# Nanobody design against an acyl carrier protein

The target is the acyl carrier protein of Rhodothalassium salexigens.

Target sequence: MTDLTDLLGDILRLPASQISDATTMADTDSWDSLAHMDLMGALEETYEITLSADDMVEMTSVAAIRSVLAQHGVAGS

Starting nanobody, numbered sequentially along the chain: EVQLVESGGGLVQAGESLRLSCAASGSLSSSYLTGWYRQPPGKQREGVAAILGDDKTGYAESVKGRFAISKANAKNTVYLQMNSLRPEDTAVYYCKVLNDEGSYWGQGTQVTVSS

The predicted pose of the binder on its target:
């Protein structure tokens, strides 16, 4: 199973070392709406979940992504 | 459930423009994530452009400056304006929507750009 930071690095085209829980869509040029669409699809496929429209709007930071995944029962302790 | 129908494809010469439309049956929310993907001949489907809500966009590097995505919520329609087309833009173009129920794809529209 791909680690969340590795998945983000692939989609955002950034080294995993540059990605932290404080990383946000607003502060990351490569995290545009196309990358966001790819990310939402990749998360749904990887964790076998369905994200709501509210989830997709909320998931604009790595911390928020971890929080929403936890709400869907995805391990990220 | 949303059904998506793409239109506006065709055969054009390099340097010309096309405007693709994706009409949705049923209602679209302004907070839905919508976009365009394409599948070139013999290759995997790749992302082209997406719009989040009404105004946040993103584009593949290969199309930045040439393609523009827009959305007309009153018409439940998403558009892709494709300018300065190149032979490598030849593909089947698919509309995709992500909403509360999952992801939906249109049937695709062929765009062919000859040199």
């Amino acid at each position: 199973m791909t680690d969340l930071t590795d998945l983000l690095g692939d989609i955002l085209r950034l080294p995993a070392s540059q990605i932290s829980d404080a990383t946000t869509m607003a502060d990351t040029d490569s995290w545009d709406s196309l990358a966001h669409m790819d990310l939402m699809g990749a998360l749904e496929e990887t964790y076998e979940i369905t994200l709501s429209a509210d989830d997709m709007v909320e998931m604009t930071s790595v911390a928020a992504i971890r929080s929403v995944l936890a709400q869907h029962g995805v391990a990220g302790s | 459930e949303v059904q998506l129908v793409e239109s506006g494809g065709g055969l054009v010469q390099a340097g010309e423009s096309l405007r693709l439309s994706c009409a949705a049956s049923g209602s679209l929310s302004s907070s839905y994530l919508t976009g365009w993907y394409r599948q070139p001949p013999g290759k995997q489907r790749e992302g082209v452009a997406a719009i989040l809500g009404d105004d946040k966009t993103g584009y593949a590097e290969s199309v930045k400056g040439r393609f523009a995505i827009s959305k007309a919520n009153a018409k439940n329609t998403v558009y892709l304006q494709m300018n300065s087309l190149r032979p490598e833009d030849t593909a089947v173009y698919y509309c995709k929507v992500l909403n509360d129920e999952g992801s939906y794809w249109g049937q695709g529209t062929q765009v062919t750009v000859s040199s």

All structures and binding outcomes described here are computed predictions, not measurements.

1. The replacement Y32G, in CDR1, is predicted to improve binding. The tyrosine rests against target A53, which the glycine hardly reaches, but other binder residues gain: L33 now meets target M40, and L52 meets target H36 and V57. Removing the ring probably lets these leucines settle onto the largely nonpolar surface of the target helices. This design becomes the parent sequence.

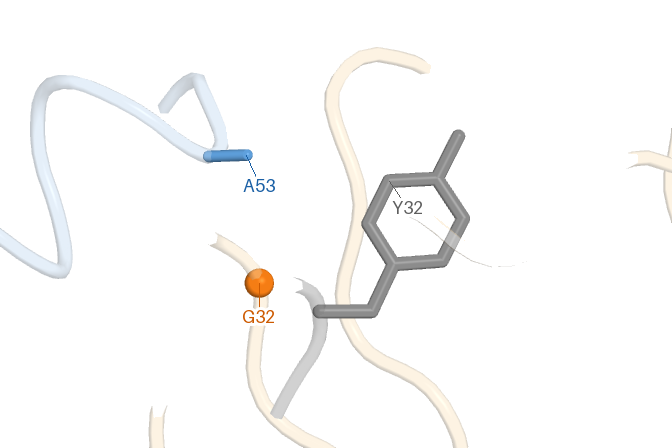
Y32G beside target A53, with the old side chain in gray, the new residue in orange and the target in blue. Dashes in these pictures mark polar contacts in a single prediction; a bond that most other predictions lack is treated as absent in the text.

2. With A50L and G58Y, both in CDR2, the design is predicted to bind far worse. In the parent sequence, A50 fits against target S33, L34 and M37, while G58 grazes target D32, S33 and L34. The variant has no reliable binding geometry. Crowding is a plausible cause, though it could arise at either position.

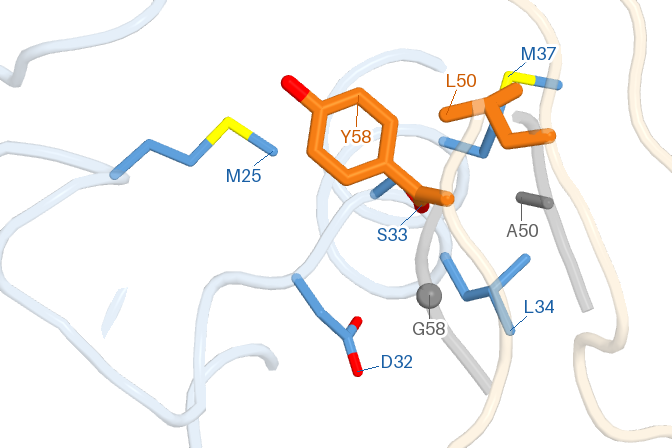
A50L and G58Y, shown with target M25, D32, S33, L34 and M37.

3. The CDR2 replacements G53S and T57L give a design predicted to bind better. Position 57 goes from faint contact with target D32 and S33 to a hydrogen bond between its backbone and that of S33. The new serine just reaches target V57, and binder L52 loses contact with target M25. The leucine may help by positioning the main chain, but its effect cannot be separated from the serine's. Both enter the parent sequence.

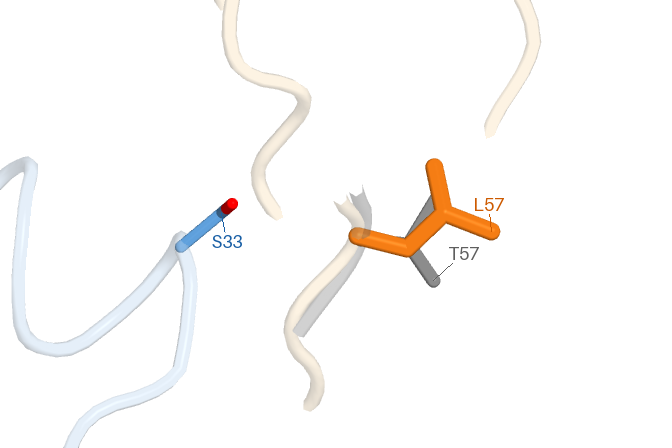
T57L next to target S33.

4. Combining S29G in CDR1 with L98F in CDR3 is predicted to impair binding severely. Position 29 has no lasting target contact in either form. The phenylalanine keeps the leucine's contacts with target M37 and M56 and adds M40 and G41. However, binder L33 and L52 both lose target M56, and L52 also loses target H36. The ring seems to gain its contacts at its neighbors' expense, although the glycine could also loosen CDR1.

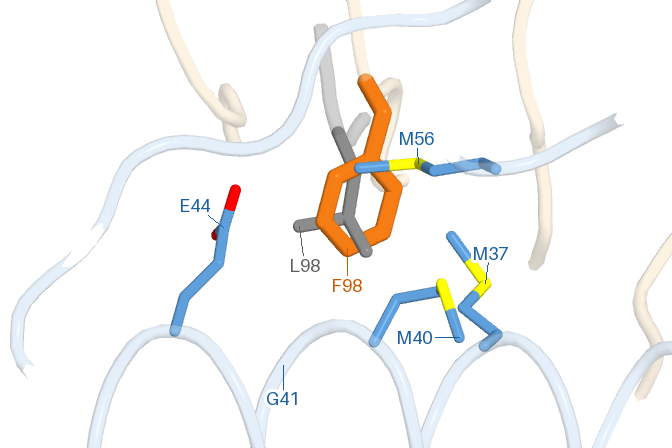
L98F among target M37, M40, G41, E44 and M56.

5. A design carrying S31I and T34S, both in CDR1, is predicted to bind better. Before and after, position 31 only brushes target A53 and position 34 only brushes target M37, so the contacts do not explain the gain. Both replacements are carried forward in the parent sequence.

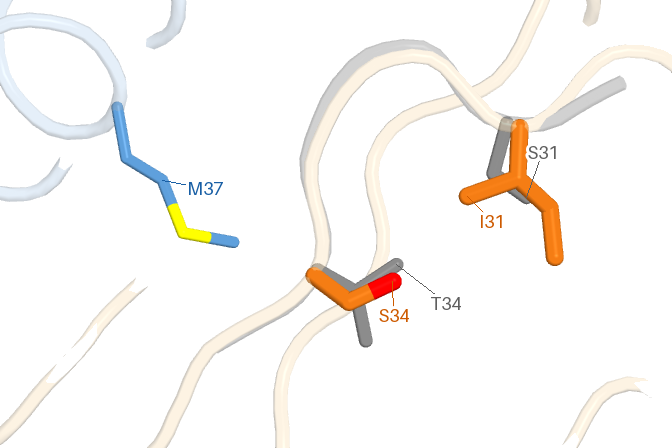
S31I and T34S, shown with target M37.

6. N99T, in CDR3, leaves predicted binding about the same. The asparagine skims target L51 and M56, and the threonine does likewise while also approaching target T50. Binder Y37 gains contact with target M37, without evident benefit. Position 99 appears peripheral, and the parent sequence is retained.

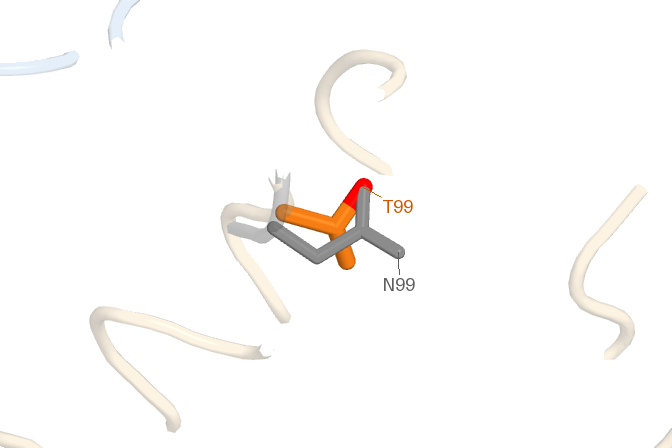
N99T, with no target residue near enough to be drawn.

7. G32W in CDR1 and E101T in CDR3 are together predicted to impair binding greatly. The tryptophan lies against target H36, M56 and V57, where the glycine only skirts A53 and M56. Meanwhile binder L33 loses target H36, M40 and M56, and position 101 gives up a marginal contact with target T50. As design 1 suggests, an aromatic ring at position 32 probably keeps L33 from seating fully, though E101T may contribute.

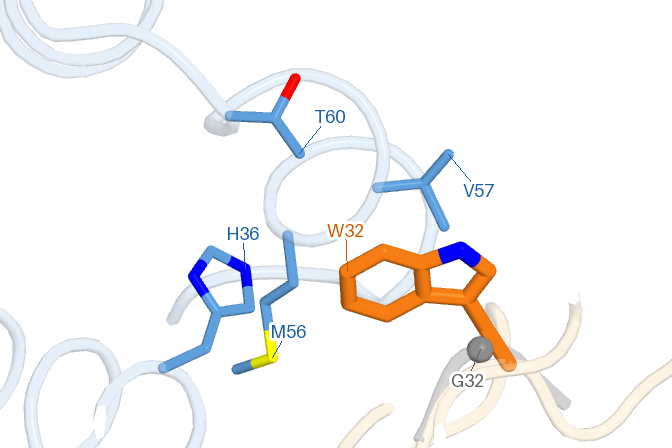
G32W with target H36, M56, V57 and T60, the old binder superimposed on the new pose.

8. The design with L33F in CDR1 and K56I in CDR2 is predicted to bind worse. The phenylalanine covers the same target residues as the leucine: H36, M37, M40 and M56. The isoleucine touches target S33 but lacks the lysine's contact with target M25 and its backbone hydrogen bond to S33. Binder Y59 loses its bond to target D32, and binder L57 still bonds to S33, but no longer backbone to backbone. The disturbed CDR2 bonding may explain the decline, along with the separation of binder L52 from target H36.

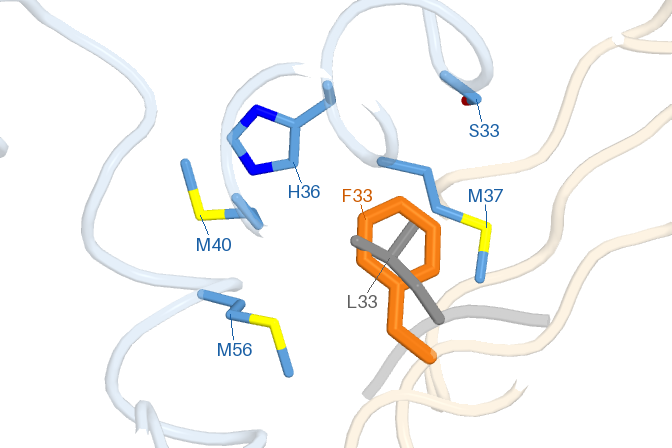
L33F among target S33, H36, M37, M40 and M56.

9. When G58T in CDR2 accompanies D100N in CDR3, the nanobody is predicted to bind much worse. In the parent sequence, G58 lies lightly against target D32, S33 and L34, while D100 rests on target S52 and hydrogen-bonds to the backbone of target A53. The variant cannot be placed with confidence. A branched residue may not fit at position 58, or a neutral amide may suit the A53 backbone less well than a carboxylate does.

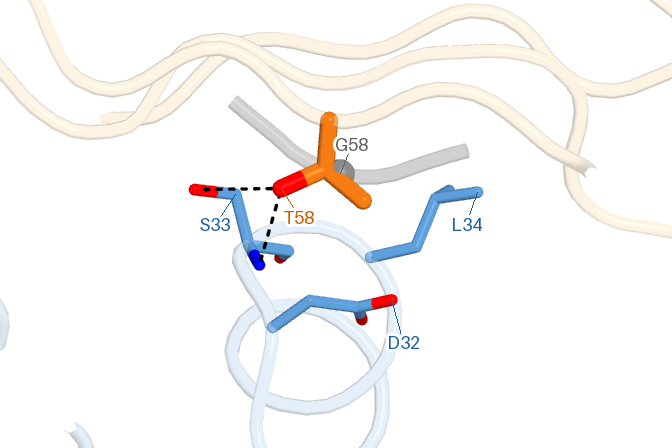
G58T beside target D32, S33 and L34.

10. The single CDR2 replacement Y59A is predicted to impair binding sharply. The backbone hydrogen bond from position 59 to target D32 gives way to glancing contact with target D32 and L34, and binder K56 loses target M25. An added bond from the backbone of binder L57 to target S33 does not compensate. Since alanine has the same backbone atoms, the tyrosine ring presumably helps hold them in place.

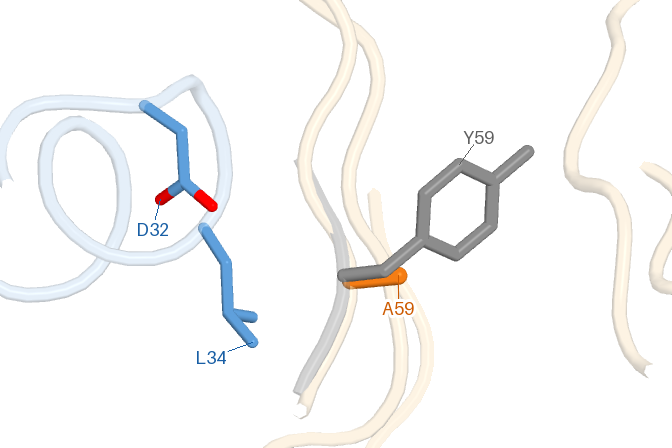
Y59A, shown with target D32 and L34.

11. With N99D in CDR3, predicted binding is essentially unchanged. The aspartate makes the same slight contacts with target L51 and M56 as the similarly shaped asparagine. The added charge probably stays exposed to water, where it costs little. The parent sequence keeps N99.

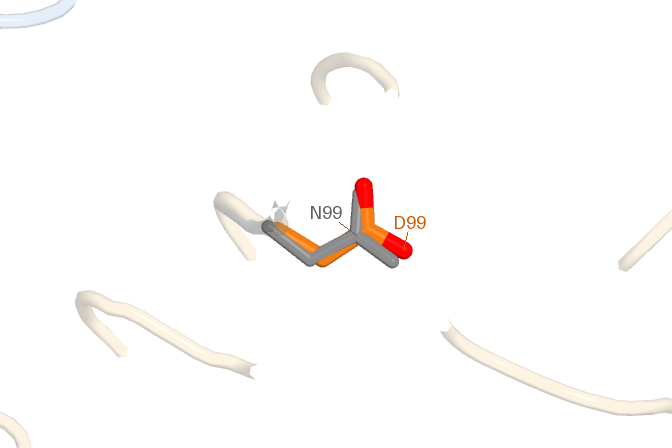
N99D, with no target residue within drawing distance.

12. A50H, alone in CDR2, yields a design predicted to bind far worse. The alanine's methyl group nestles against target S33, L34 and M37, whereas the histidine variant gives no dependable model of the complex. Taken with design 2, this suggests a space too small for a large side chain, whether polar or nonpolar.

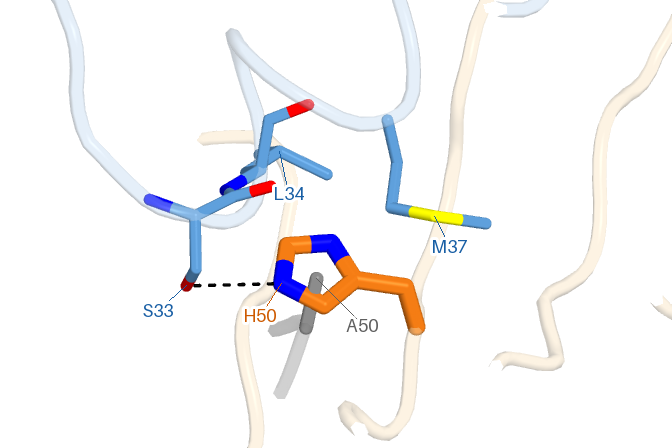
A50H beside target S33, L34 and M37.

13. Pairing L33V in CDR1 with L57R in CDR2 is predicted to impair binding markedly. Where L33 spans target H36, M37, M40 and M56, the valine reaches only M37. The backbone at position 57 still bonds to target S33, but no longer to its main chain. Binder L52 also loses target M56 and V57, and binder K56 loses target M25. Valine appears too short for this patch, although the arginine may share responsibility.

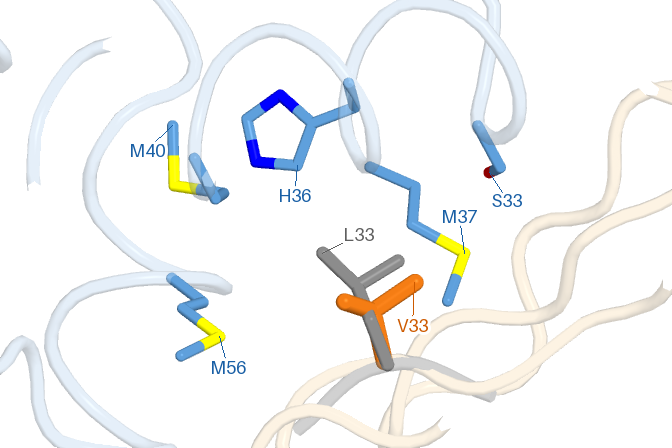
L33V, shown with target S33, H36, M37, M40 and M56.

14. With I51H in CDR2 and N99I in CDR3, the design is predicted to bind much worse. Position 51 loses its faint contact with target S33, while position 99 remains marginal. Around position 51, binder A50 loses target M37, binder L52 loses target M56, and binder L57 loses its main-chain bond with target S33. I51 may therefore support the shape of CDR2, though a cost from the nonpolar residue at 99 is not excluded.

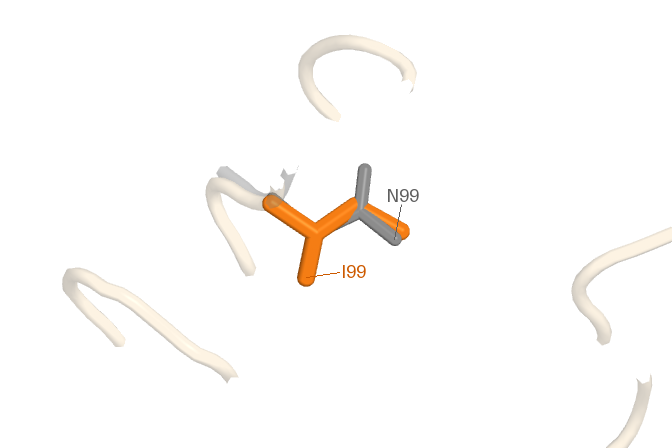
N99I, with no target residue close enough to appear.

15. G58R in CDR2 together with L98W in CDR3 is predicted to impair binding severely. The parent sequence has G58 close to target D32, S33 and L34, and L98 against target M37 and M56. No trustworthy arrangement emerges for the variant. Both replacements add considerable bulk, and either could obstruct the approach to the target.

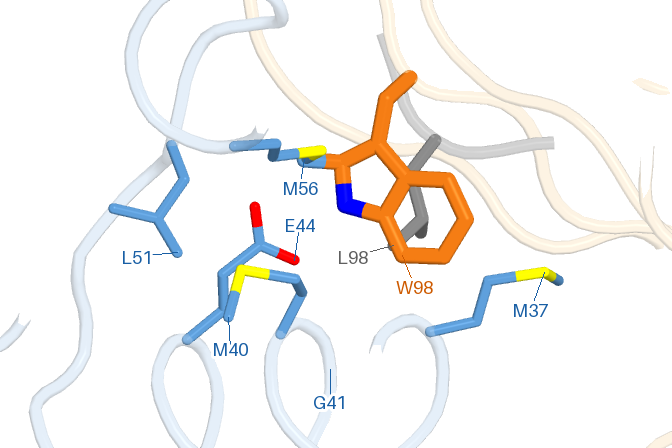
L98W among target M37, M40, G41, E44, L51 and M56.

16. The design with only G58P, in CDR2, is predicted to bind far worse. The glycine makes little contact with target D32, S33 and L34, yet the proline variant has no well-defined bound position. Proline adds bulk and restricts the backbone between binder L57 and Y59, both of which hydrogen-bond to the target. A need for glycine's small size or flexibility would also fit the designs with tyrosine, threonine and arginine here.

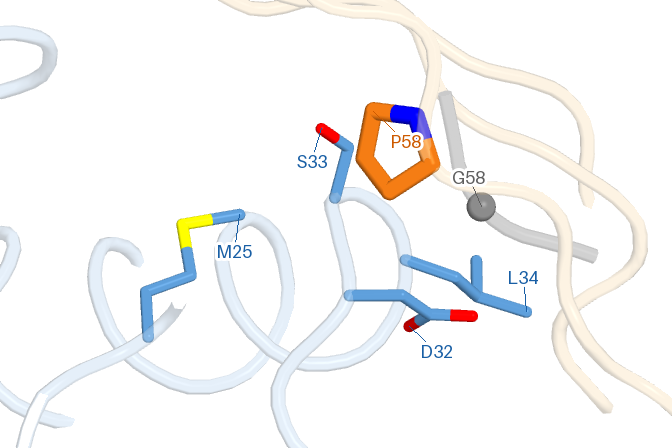
G58P with target M25, D32, S33 and L34, the variant superimposed on the earlier design's pose.

17. L57T in CDR2 and L98Y in CDR3 are jointly predicted to impair binding greatly. The tyrosine retains contact with target M37 and M56 and adds a hydrogen bond to the backbone of target G41. The threonine, however, loses the main-chain bond with target S33, reversing the change seen in design 3. Binder L52 also leaves target M56 and V57, and binder K56 leaves target M25. The new bond apparently cannot offset these losses.

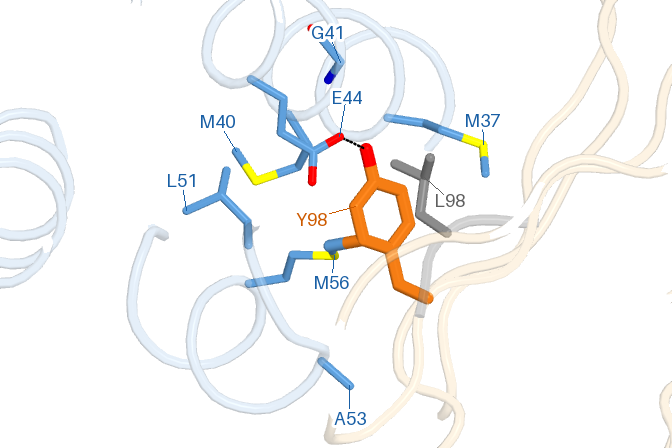
L98Y, with target residues including M37, M40, G41 and M56.

The best design overall is design 5, which carries S31I, Y32G, T34S, G53S and T57L. It is predicted to bind far better than the starting nanobody, and its interface is modelled with confidence.

Final sequence: EVQLVESGGGLVQAGESLRLSCAASGSLSSIGLSGWYRQPPGKQREGVAAILSDDKLGYAESVKGRFAISKANAKNTVYLQMNSLRPEDTAVYYCKVLNDEGSYWGQGTQVTVSS

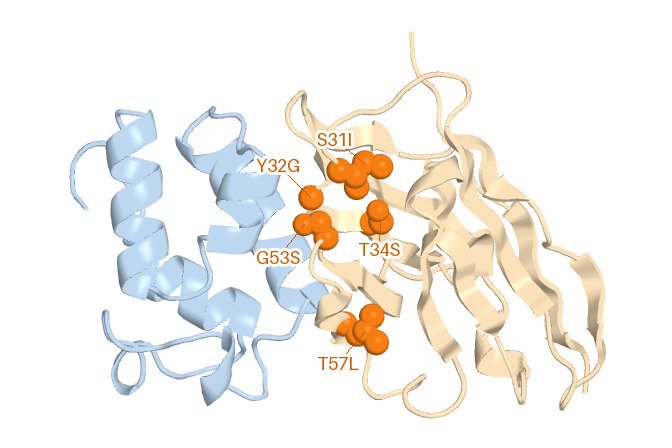
The final complex, with the target in pale blue, the binder in pale orange and the side chains that differ from the start as orange spheres.

The predictions favor a binder that covers the target's methionine-rich surface, formed by H36, M37, M40, M56 and V57, with leucines at binder positions 33, 52 and 98. Binder K96 and a small alanine at 50 also lie against target M37. Glycine at binder position 32 appears to leave room for this packing.

They also favor backbone hydrogen bonds from binder K56, L57 and Y59 to target D32 and S33, with K56 reaching target M25. Glycine at 58, tyrosine at 59 and probably isoleucine at 51 seem to support this arrangement. Further hydrogen bonds join binder Y37 to target D38 and binder D100 to the backbone of target A53, while binder position 99 tolerates small polar residues.

The changes to avoid are bulk at binder position 50, loss of G58 or Y59, and an aromatic ring at 32. Aromatic residues at 98 and departures from leucine at 33 or 57 also look unfavorable, though that evidence comes only from paired replacements. Against this target, new contacts from a larger side chain do not improve predicted binding when neighboring residues lose their own.